# Minibinder substitutions at a Bacillales ester cyclase

A phenylalanine, next to a tryptophan on a loop of the target, is the landmark of this site on an ester cyclase from Bacillales. The binder is a mostly helical minibinder of 83 residues. All structures and binding effects described here are inferred by computation, not observed.

Target sequence: MSAEKQHIAEQWFMEYFTKGNTDVLDSLTAPDFVYHGRNGKSDRDKMKEFMNWFRSVFHGDEWILEDVIEQGDRLVVRYTGRMTYKGGWFDIPPENQQVRETGIIIFRFEEGKVKEVWCENSDAAILYELGALKPNTHEAF

Starting binder: MKNKSVDVEMPDGSTYHLTKEEVKRLAKKLRRQGLDISSLTIKQLEELENNPFTLGFFGSSDDPDFELAKLLAKAARKIKEQQ

Structure prediction before any mutation:
């Protein structure tokens, strides 16, 4: 496994996801970087806006890299993230609820920078874990 | 709000018309994702209307139906504010 790719992914999970340090994206990503995720296509600025909002709602407790798979210019990480709800979202009272997110992220590298990312993660499961949504039992199966 | 058309005031002062068919289809689509607009509080409807990130937890923000869902949330909130 490329030490450079692994280092970049570790910085992404530690500095960006866990600590909420959005400035790390300036050093890790290409100028024309594109992220594909729950909010559609995003550039660096939209990624920073999302994380600043996310950290106003959640404290990042830990992200665990469950599987790391390298092929060519791509690194695939299956992860588990744990966070604590601080309040301020969807009228959910803050009770220090601990929630878990799982996902798969694909990093595509170009010239030692992250050029493109695809992320799929647990959709509304965070809201279900916080008790904000009720499953539609007919369609939830 | 079920099965009725609604008019929604946009931030620029214009009015957007959601047809009865659009309201019905959007409500059904959102319920499949666990989101029943008619059961949400005013604060939750404000969250859907105003937070650019919340609907992304229910699908891609590139889906034009989620822009319409924000309008539906605004309409539902206005109705609840009137009783």
């Amino acid at each position: 496994m490329s030490a450079e790719k692994q280092h970049i992914a570790e910085q992404w999970f530690m500095e960006y996801f866990t600590k909420g340090n959005t400035d790390v994206l300036d050093s890790l990503t290409a100028p024309d970087f594109v992220y594909h995720g729950r909010n559609g296509k995003s550039d660096r600025d939209k990624m920073k806006e999302f994380m600043n909002w996310f950290r106003s709602v959640f404290h990042g407790d830990e992200w665990i890299l469950e599987d790391v798979i390298e092929q060519g210019d791509r690194l695939v990480v299956r992860y588990t993230g744990r966070m604590t709800y601080k309040g301020g979202w969807f009228d959910i009272p803050p009770e220090n609820q601990q929630v878990r997110e799982t996902g798969i992220i694909i990093f595509r590298f170009e010239e030692g920078k992250v050029k493109e990312v695809w992320c799929e993660n647990s959709d509304a499961a965070i809201l279900y874990e916080l008790g904000a949504l009720k499953p539609n039992t007919h369609e939830a199966f | 709000m079920k099965n009725k058309s609604v008019d929604v005031e946009m931030p620029d002062g214009s009015t957007y018309h959601l047809t009865k068919e659009e309201v019905k289809r959007l409500a059904k689509k959102l319920r499949r994702q666990g989101l029943d607009i008619s059961s949400l509080t005013i604060k939750q409807l404000e969250e859907l209307e105003n937070n650019p990130f919340t609907l992304g937890f229910f699908g891609s923000s590139d889906d034009p139906d989620f822009e319409l869902a924000k309008l539906l949330a605004k309409a539902a909130r206005k109705i609840k504010e009137q009783q």

That phenylalanine is the target's Phe90, and the binder's second helix and nearby residues gather around it. The binder's third helix presents Phe53, Phe57 and Phe58 to the adjoining surface. Each variant is built on the reference, meaning the best design so far, and compared with it. Substitutions always refer to the binder.

## 1. Gln33Leu, Asn51Tyr, Pro52His, Thr54Asp

In the starting binder, Gln33 makes a backbone hydrogen bond with target Tyr128, while Asn51 and Pro52 only graze the target. Thr54, in the third helix, hydrogen-bonds to target Trp89 and rests against Phe90.

Following these substitutions, the complex is predicted to be far less stable, and no reliable binding pose emerges. Aspartate at 54 would put a charge against aromatic rings, a plausible cost, although any of the four changes could contribute.

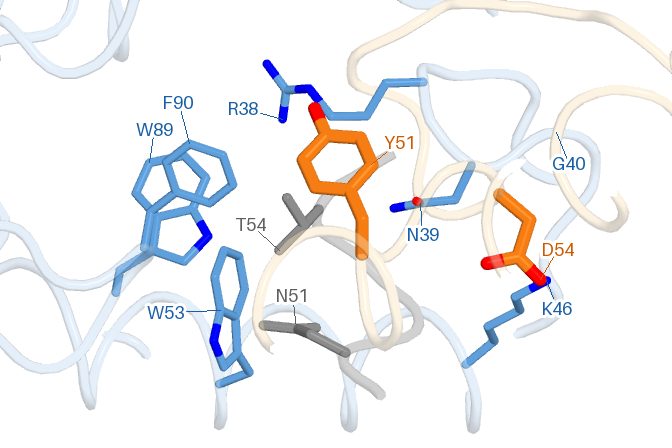
Asn51Tyr and Thr54Asp laid onto the reference pose near target Trp53, Trp89 and Phe90, with old side chains gray, new ones orange and target residues blue. Throughout, dashed lines are the polar contacts of just the one model drawn; only those that persist from model to model count as bonds in the text.

## 2. Ser38Asp

Ser38 lies in the loop between the binder's first two helices and has no lasting contact with the target.

Versus the reference, this variant is probably the stronger binder, and it becomes the new reference. Asp38 also stays clear of the target. Elsewhere, binder Leu35 and Phe58 now meet target Phe90 and binder Thr41 hydrogen-bonds to Asp91, while binder Phe57 loses a backbone hydrogen bond with Ala124. The aspartate may act indirectly, by settling the loop that carries Leu35 and Thr41.

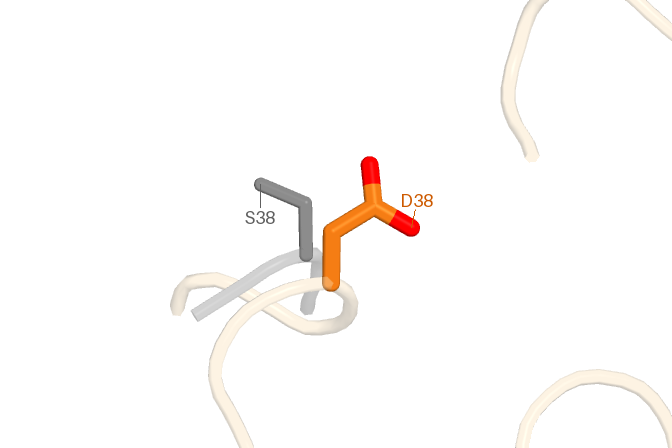
Ser38Asp, with no target residue near enough to be drawn.

## 3. Gly34Ser, Leu35Ala

In the same binder loop, Gly34 forms a backbone-to-backbone hydrogen bond with target Lys134, and Leu35 leans on target Phe90.

It seems that this pair, placed in the reference, is very unfavorable to predicted binding. The model cannot place the binder with confidence. Serine may resist a backbone turn that glycine allows, and alanine probably falls short of the Phe90 ring; the two effects are not separated.

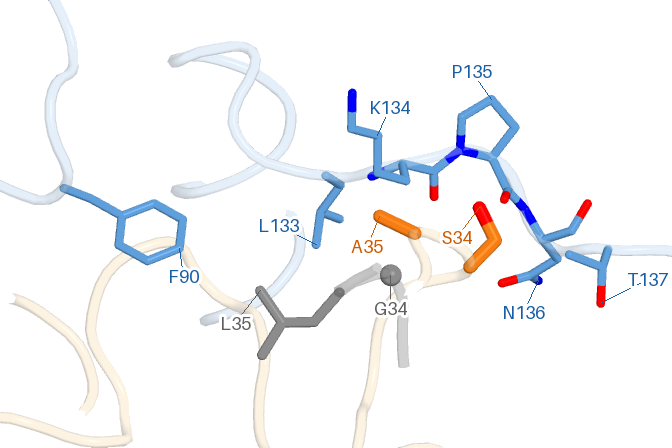
Gly34Ser and Leu35Ala laid onto the reference pose beside target Phe90, Leu133 and Lys134.

## 4. Lys28Met, Leu35Ser, Lys43Pro, Phe53Trp

Binder Lys28 makes no steady contact, Leu35 touches target Phe90, and Lys43 forms a salt bridge with target Asp91. Binder Phe53 lies along a target helix, against Lys46, Glu49, Phe50 and Trp53.

In comparison to the reference, this binder shows a large loss of predicted affinity and has no dependable pose. Serine removes a nonpolar contact, proline may disturb the second helix, and tryptophan may be too bulky. None can be singled out.

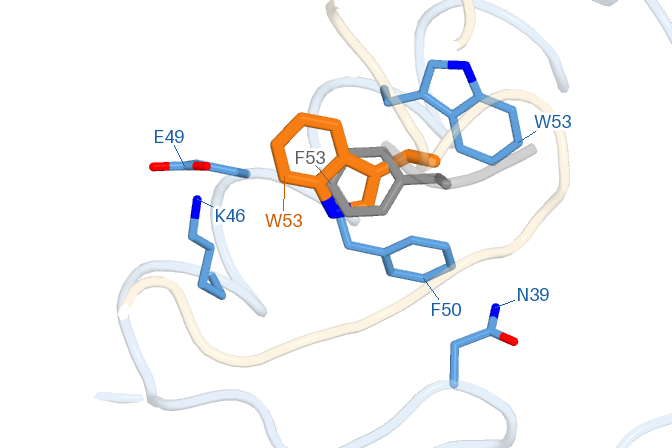
Phe53Trp with target Lys46, Glu49, Phe50 and Trp53.

## 5. Gly34Arg, Lys43Met, Glu47Asp, Ser61Asp

Binder Gly34 and Lys43 hold the target's Lys134 backbone and Asp91, respectively. Binder Glu47 hydrogen-bonds to target Trp89 and lies against it and Phe90. Binder Ser61 bonds to the backbone of target Gly37 and touches Arg38 and Asn39.

With these substitutions, predicted affinity drops sharply, leaving no credible pose. The loop glycine is again replaced, and the shorter Asp47 may not span the aromatic pair, but the cause remains unresolved.

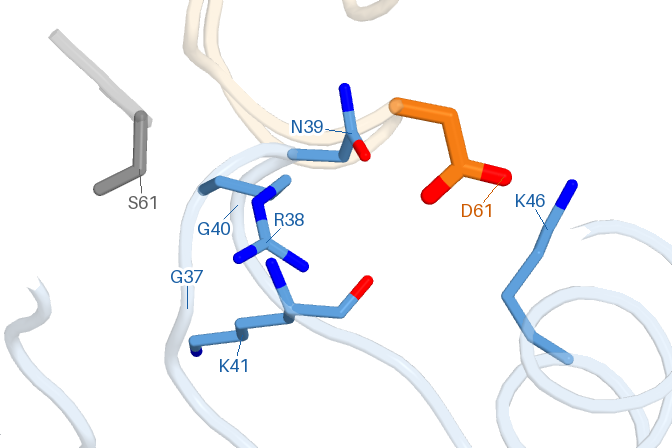
Ser61Asp laid onto the reference pose by target Gly37, Arg38 and Asn39.

## 6. Arg32Pro, Asp62Leu

Arg32, late in the binder's first helix, rests on target Phe141. Binder Asp62 just brushes target Gly40.

Following this pair, the modelled complex is less stable. Neither new residue keeps a steady target contact. The binder also loses Leu35's contact with target Phe90, Thr41's hydrogen bond to Asp91 and Ser61's packing on Asn39. Proline lacks the backbone NH that a helix needs, so it may distort the helix end and the following loop, though Leu62 could share the blame.

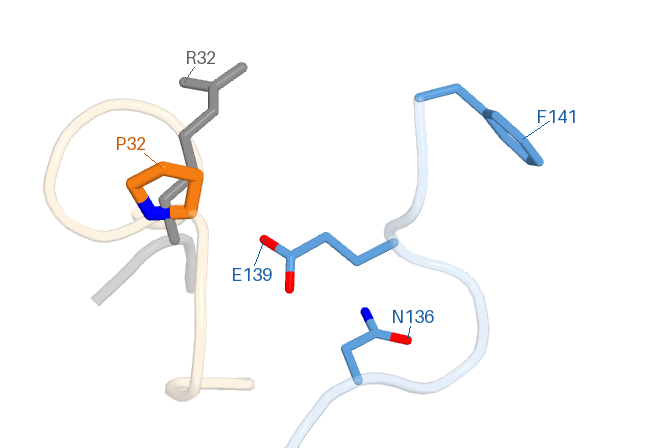
Arg32Pro near target Asn136, Glu139 and Phe141.

## 7. Arg32Gln, Leu40Met

Binder Arg32 contacts target Phe141, and binder Leu40, in the loop before the second helix, contacts Phe90.

Versus the reference, this variant is probably an equally good binder, and it is not carried forward. Gln32 only skims target Glu139, while Met40 keeps the Phe90 contact. Methionine appears to be an adequate nonpolar stand-in, and the Phe141 contact looks dispensable.

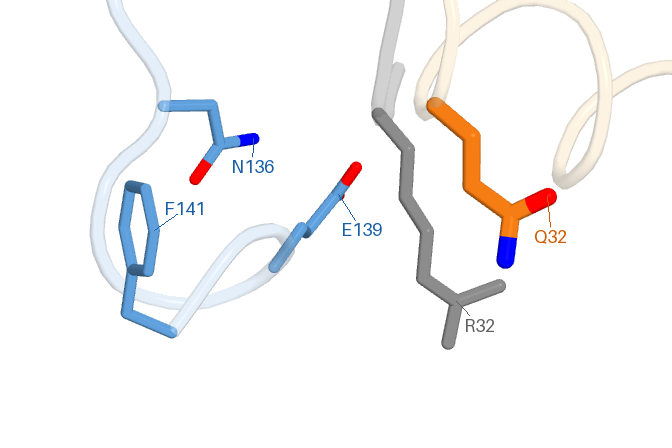
Arg32Gln near target Glu139 and Phe141.

## 8. Phe57Val

Phe57, in the binder's third helix, is surrounded by target Arg38, Phe50, Trp53, Phe54, Trp89, Asp123 and Leu127.

This substitution seems highly unfavorable to predicted binding, and no trustworthy pose remains. Because it is the only change, the loss belongs to position 57. Valine probably leaves much of this aromatic-rich pocket empty, and its branched side chain is also less suited to a helix.

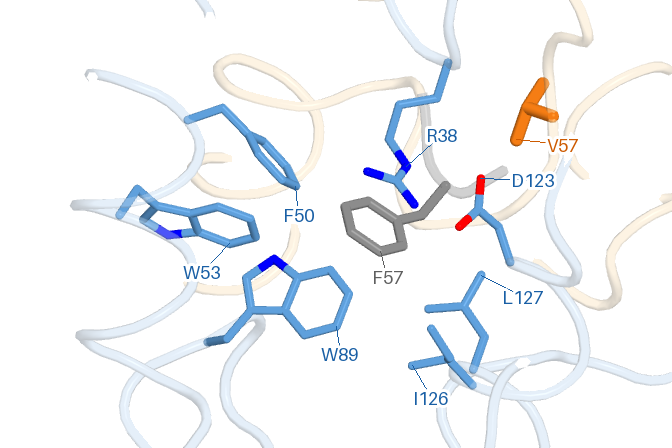
Phe57Val laid onto the reference pose among target Arg38, Trp53, Trp89 and Leu127.

## 9. Arg32Lys, Thr54Phe, Phe58Tyr, Gln82Arg

Binder Arg32 touches target Phe141, and Thr54 hydrogen-bonds to Trp89 while fitting against it and Phe90. Binder Phe58 contacts target Phe90, Leu127 and Leu133. Gln82, in the binder's last helix, has no steady partner.

Compared with the reference, this binder shows a steep loss of computed affinity, with no convincing pose. Phenylalanine at 54 gives up the hydrogen bond and may crowd the target's rings, while tyrosine at 58 brings a hydroxyl into nonpolar surroundings. Both are likely suspects, but neither is tested alone.

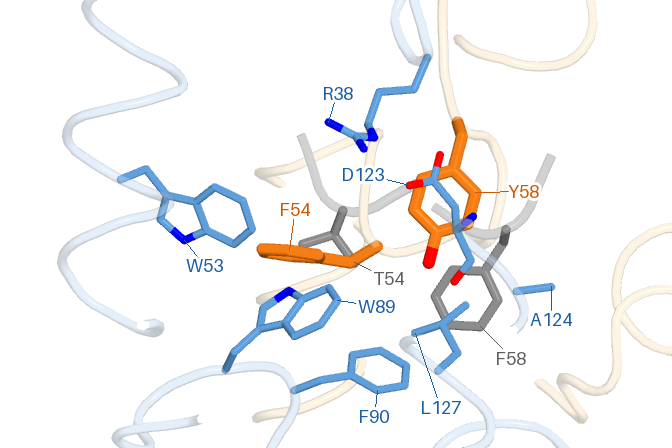
Phe58Tyr and Thr54Phe laid onto the reference pose near target Trp89, Phe90 and Leu127.

## 10. Arg32Met, Gly59Trp

Binder Arg32 lies against target Phe141. Gly59, just past the binder's third helix, makes no lasting contact.

With this pair, affinity will probably increase, and the variant becomes the reference. Met32 has no steady partner, and Trp59 only grazes target Asn39. Binder Leu35 gains a contact with target Leu133, and binder Ser61 a backbone-to-backbone hydrogen bond with Asn39. Meanwhile, binder Phe57 loses touch with target Phe50 and Trp53, as does binder Phe58 with Phe90. These mixed changes do not clearly explain the gain.

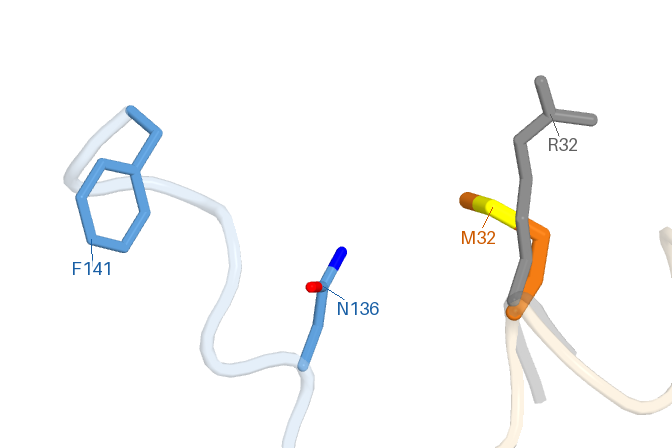
Arg32Met near target Asn136 and Phe141.

## 11. Met10Leu, Lys29Arg, Gly56Ala, Ser61Ala

Binder Met10 and Lys29 have no steady target contacts. Gly56, in the binder's third helix, lightly touches target Arg38 and Asn39, and binder Ser61 hydrogen-bonds to the Asn39 backbone.

Following these substitutions, the complex is predicted to be more stable, so all four enter the reference. Leu10 and Arg29 remain off the interface. Ala56 nestles against target Arg38 and Asn39, while Ala61 touches Asn39 and forms a backbone-to-backbone hydrogen bond with Arg38. Binder Phe53 gains contact with target Asn39, Phe57 with Trp53, and Phe58 with Leu127. Alanine at 56 may fill a small gap and steady the helix, although the credit belongs to the set.

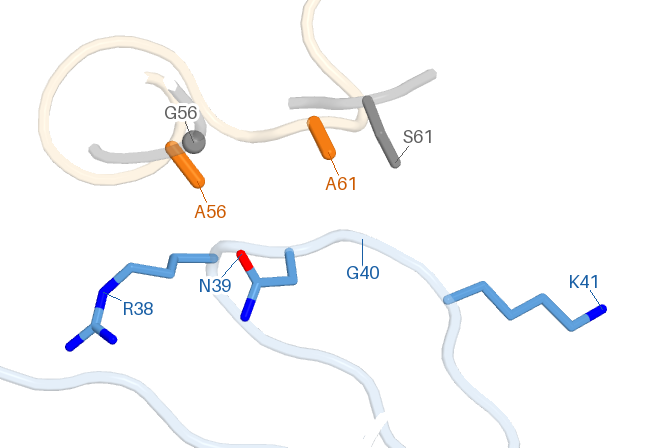
Ser61Ala and Gly56Ala beside target Arg38 and Asn39.

## 12. Thr41Ser, Ser60Pro

Binder Thr41 hydrogen-bonds to target Asp91. Binder Ser60, in a loop, brushes target Gly37 and Arg38.

Versus the reference, this variant probably binds about equally well and is not kept. Ser41 preserves the hydrogen bond, and Pro60 still skims Arg38. The threonine methyl seems unnecessary, and this loop position appears to accommodate proline.

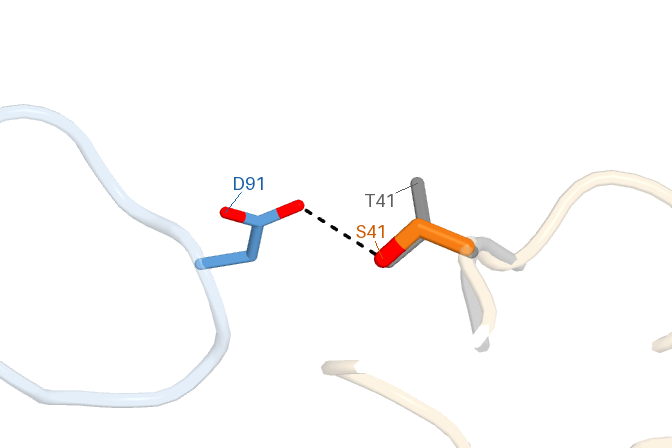
Thr41Ser with target Asp91.

## 13. Thr54Val, Ala56Met, Phe57Leu, Ala61Ser

Binder Thr54 bonds to target Trp89 and touches Phe90, while Ala56 and Ala61 sit against the Arg38–Asn39 loop. Binder Phe57 contacts target Arg38, Trp53, Trp89, Asp123 and Leu127.

This set seems very unfavorable to predicted binding, and the pose shifts. Val54 keeps Phe90 but loses Trp89, and Met56 and Ser61 only graze Asn39. Leu57 retains Trp89 and Leu127, with a backbone hydrogen bond to Arg38.

Binder Glu47 and Ser60 gain hydrogen bonds to the target backbone, but the links from binder Arg31 to Glu139, Thr41 to Asp91 and Gln44 to the Phe90 backbone break. A less filled pocket at 57 would agree with variant 8, though the lost hydroxyl at 54 and added bulk at 56 may also matter.

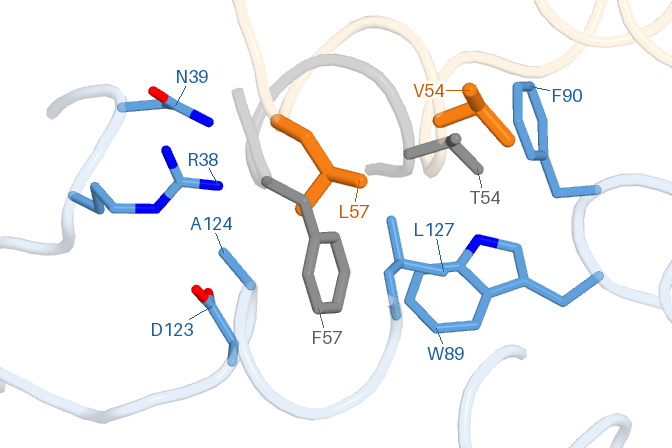
Phe57Leu and Thr54Val near target Arg38, Trp89, Phe90 and Leu127.

## 14. Lys43Ser, Ser60Pro

Lys43, in the binder's second helix, rests against target Asp91, and binder Ser60 lightly touches Gly37 and Arg38.

Compared with the reference, this binder shows essentially no change in predicted affinity and is set aside. Ser43 hydrogen-bonds to Asp91, Pro60 brushes Arg38, and binder Arg31 loses its salt bridge with target Glu139. A neutral hydrogen-bond donor apparently serves as well as a positive charge at 43.

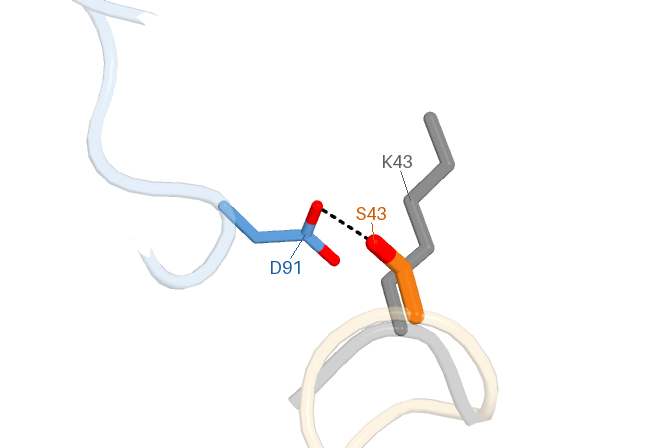
Lys43Ser with target Asp91.

## 15. Val23Ile, Thr41Ser

Val23, in the binder's first helix, has no steady target contact. Binder Thr41 bonds to target Asp91.

With this pair, affinity will probably stay about the same, and the reference stands. Ile23 remains off the interface, and Ser41 keeps the hydrogen bond. The salt bridge from binder Arg31 to target Glu139 disappears again, suggesting that it contributes little.

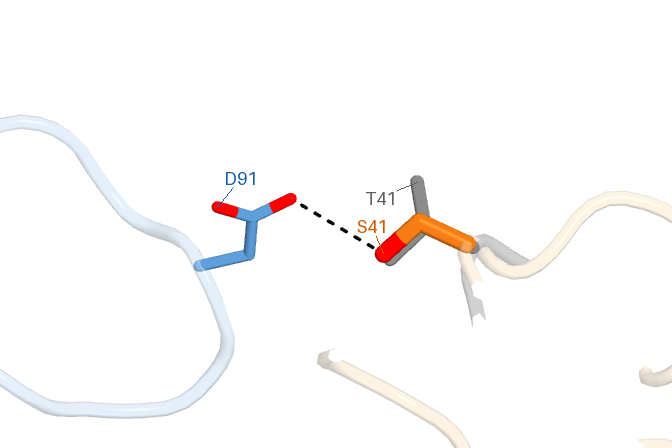
Thr41Ser beside target Asp91.

## 16. Leu48Lys

Leu48, in the binder's second helix, presses against target Phe90.

Following this substitution, the complex is predicted to be much less stable, with no reliable pose. This lone change probably places a charge where the ring needs nonpolar cover, and it may also unsettle the binder's own packing.

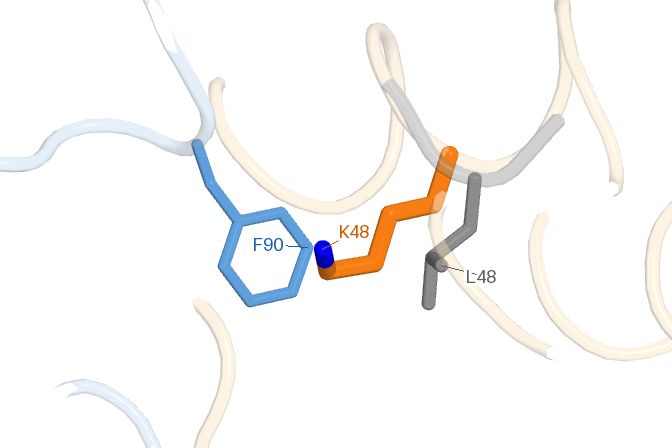
Leu48Lys laid onto the reference pose next to target Phe90.

## The final design and what the target wants

The best design is variant 11, which carries Met10Leu, Lys29Arg, Arg32Met, Ser38Asp, Gly56Ala, Gly59Trp and Ser61Ala. It is predicted to bind far better than the starting binder, and its interface is modelled with confidence.

Final binder: MKNKSVDVELPDGSTYHLTKEEVKRLAKRLRMQGLDIDSLTIKQLEELENNPFTLAFFWSADDPDFELAKLLAKAARKIKEQQ

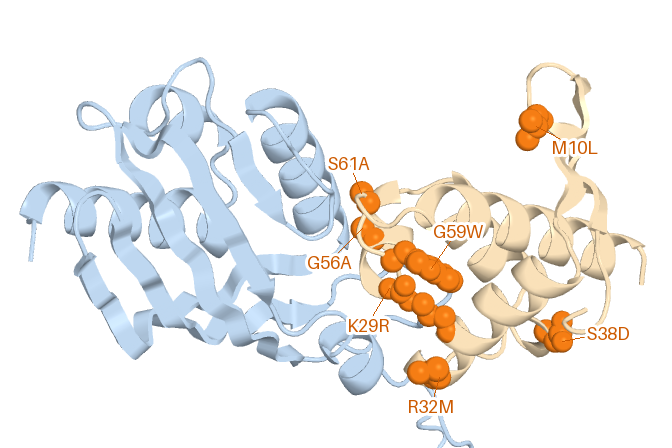
The whole final complex, with the target pale blue, the binder pale orange and side chains that differ from the start as orange spheres.

The predictions favor nonpolar cover for target Phe90 and a filled pocket beside Trp89. The clearest requirements, each tested alone, are at binder positions 48 and 57, where leucine is favored over lysine and phenylalanine over valine. Aspartate is favored over serine at binder position 38, apparently indirectly.

Evidence from combined substitutions supports keeping binder Gly34 and Leu35 in the loop, Glu47 and Thr54 against target Trp89 and Phe90, Phe53 along the target helix, and Phe58 on target Leu127 and Leu133. Small alanines at binder positions 56 and 61 appear to suit the target's Arg38–Asn39 loop. Target Asp91 accepts threonine or serine at binder position 41, and lysine or serine at 43.

The predictions leave latitude at binder positions 32 and 60, but argue against proline within the first two helices, smaller side chains at the main nonpolar contacts, and new charges against the target's Trp89 and Phe90.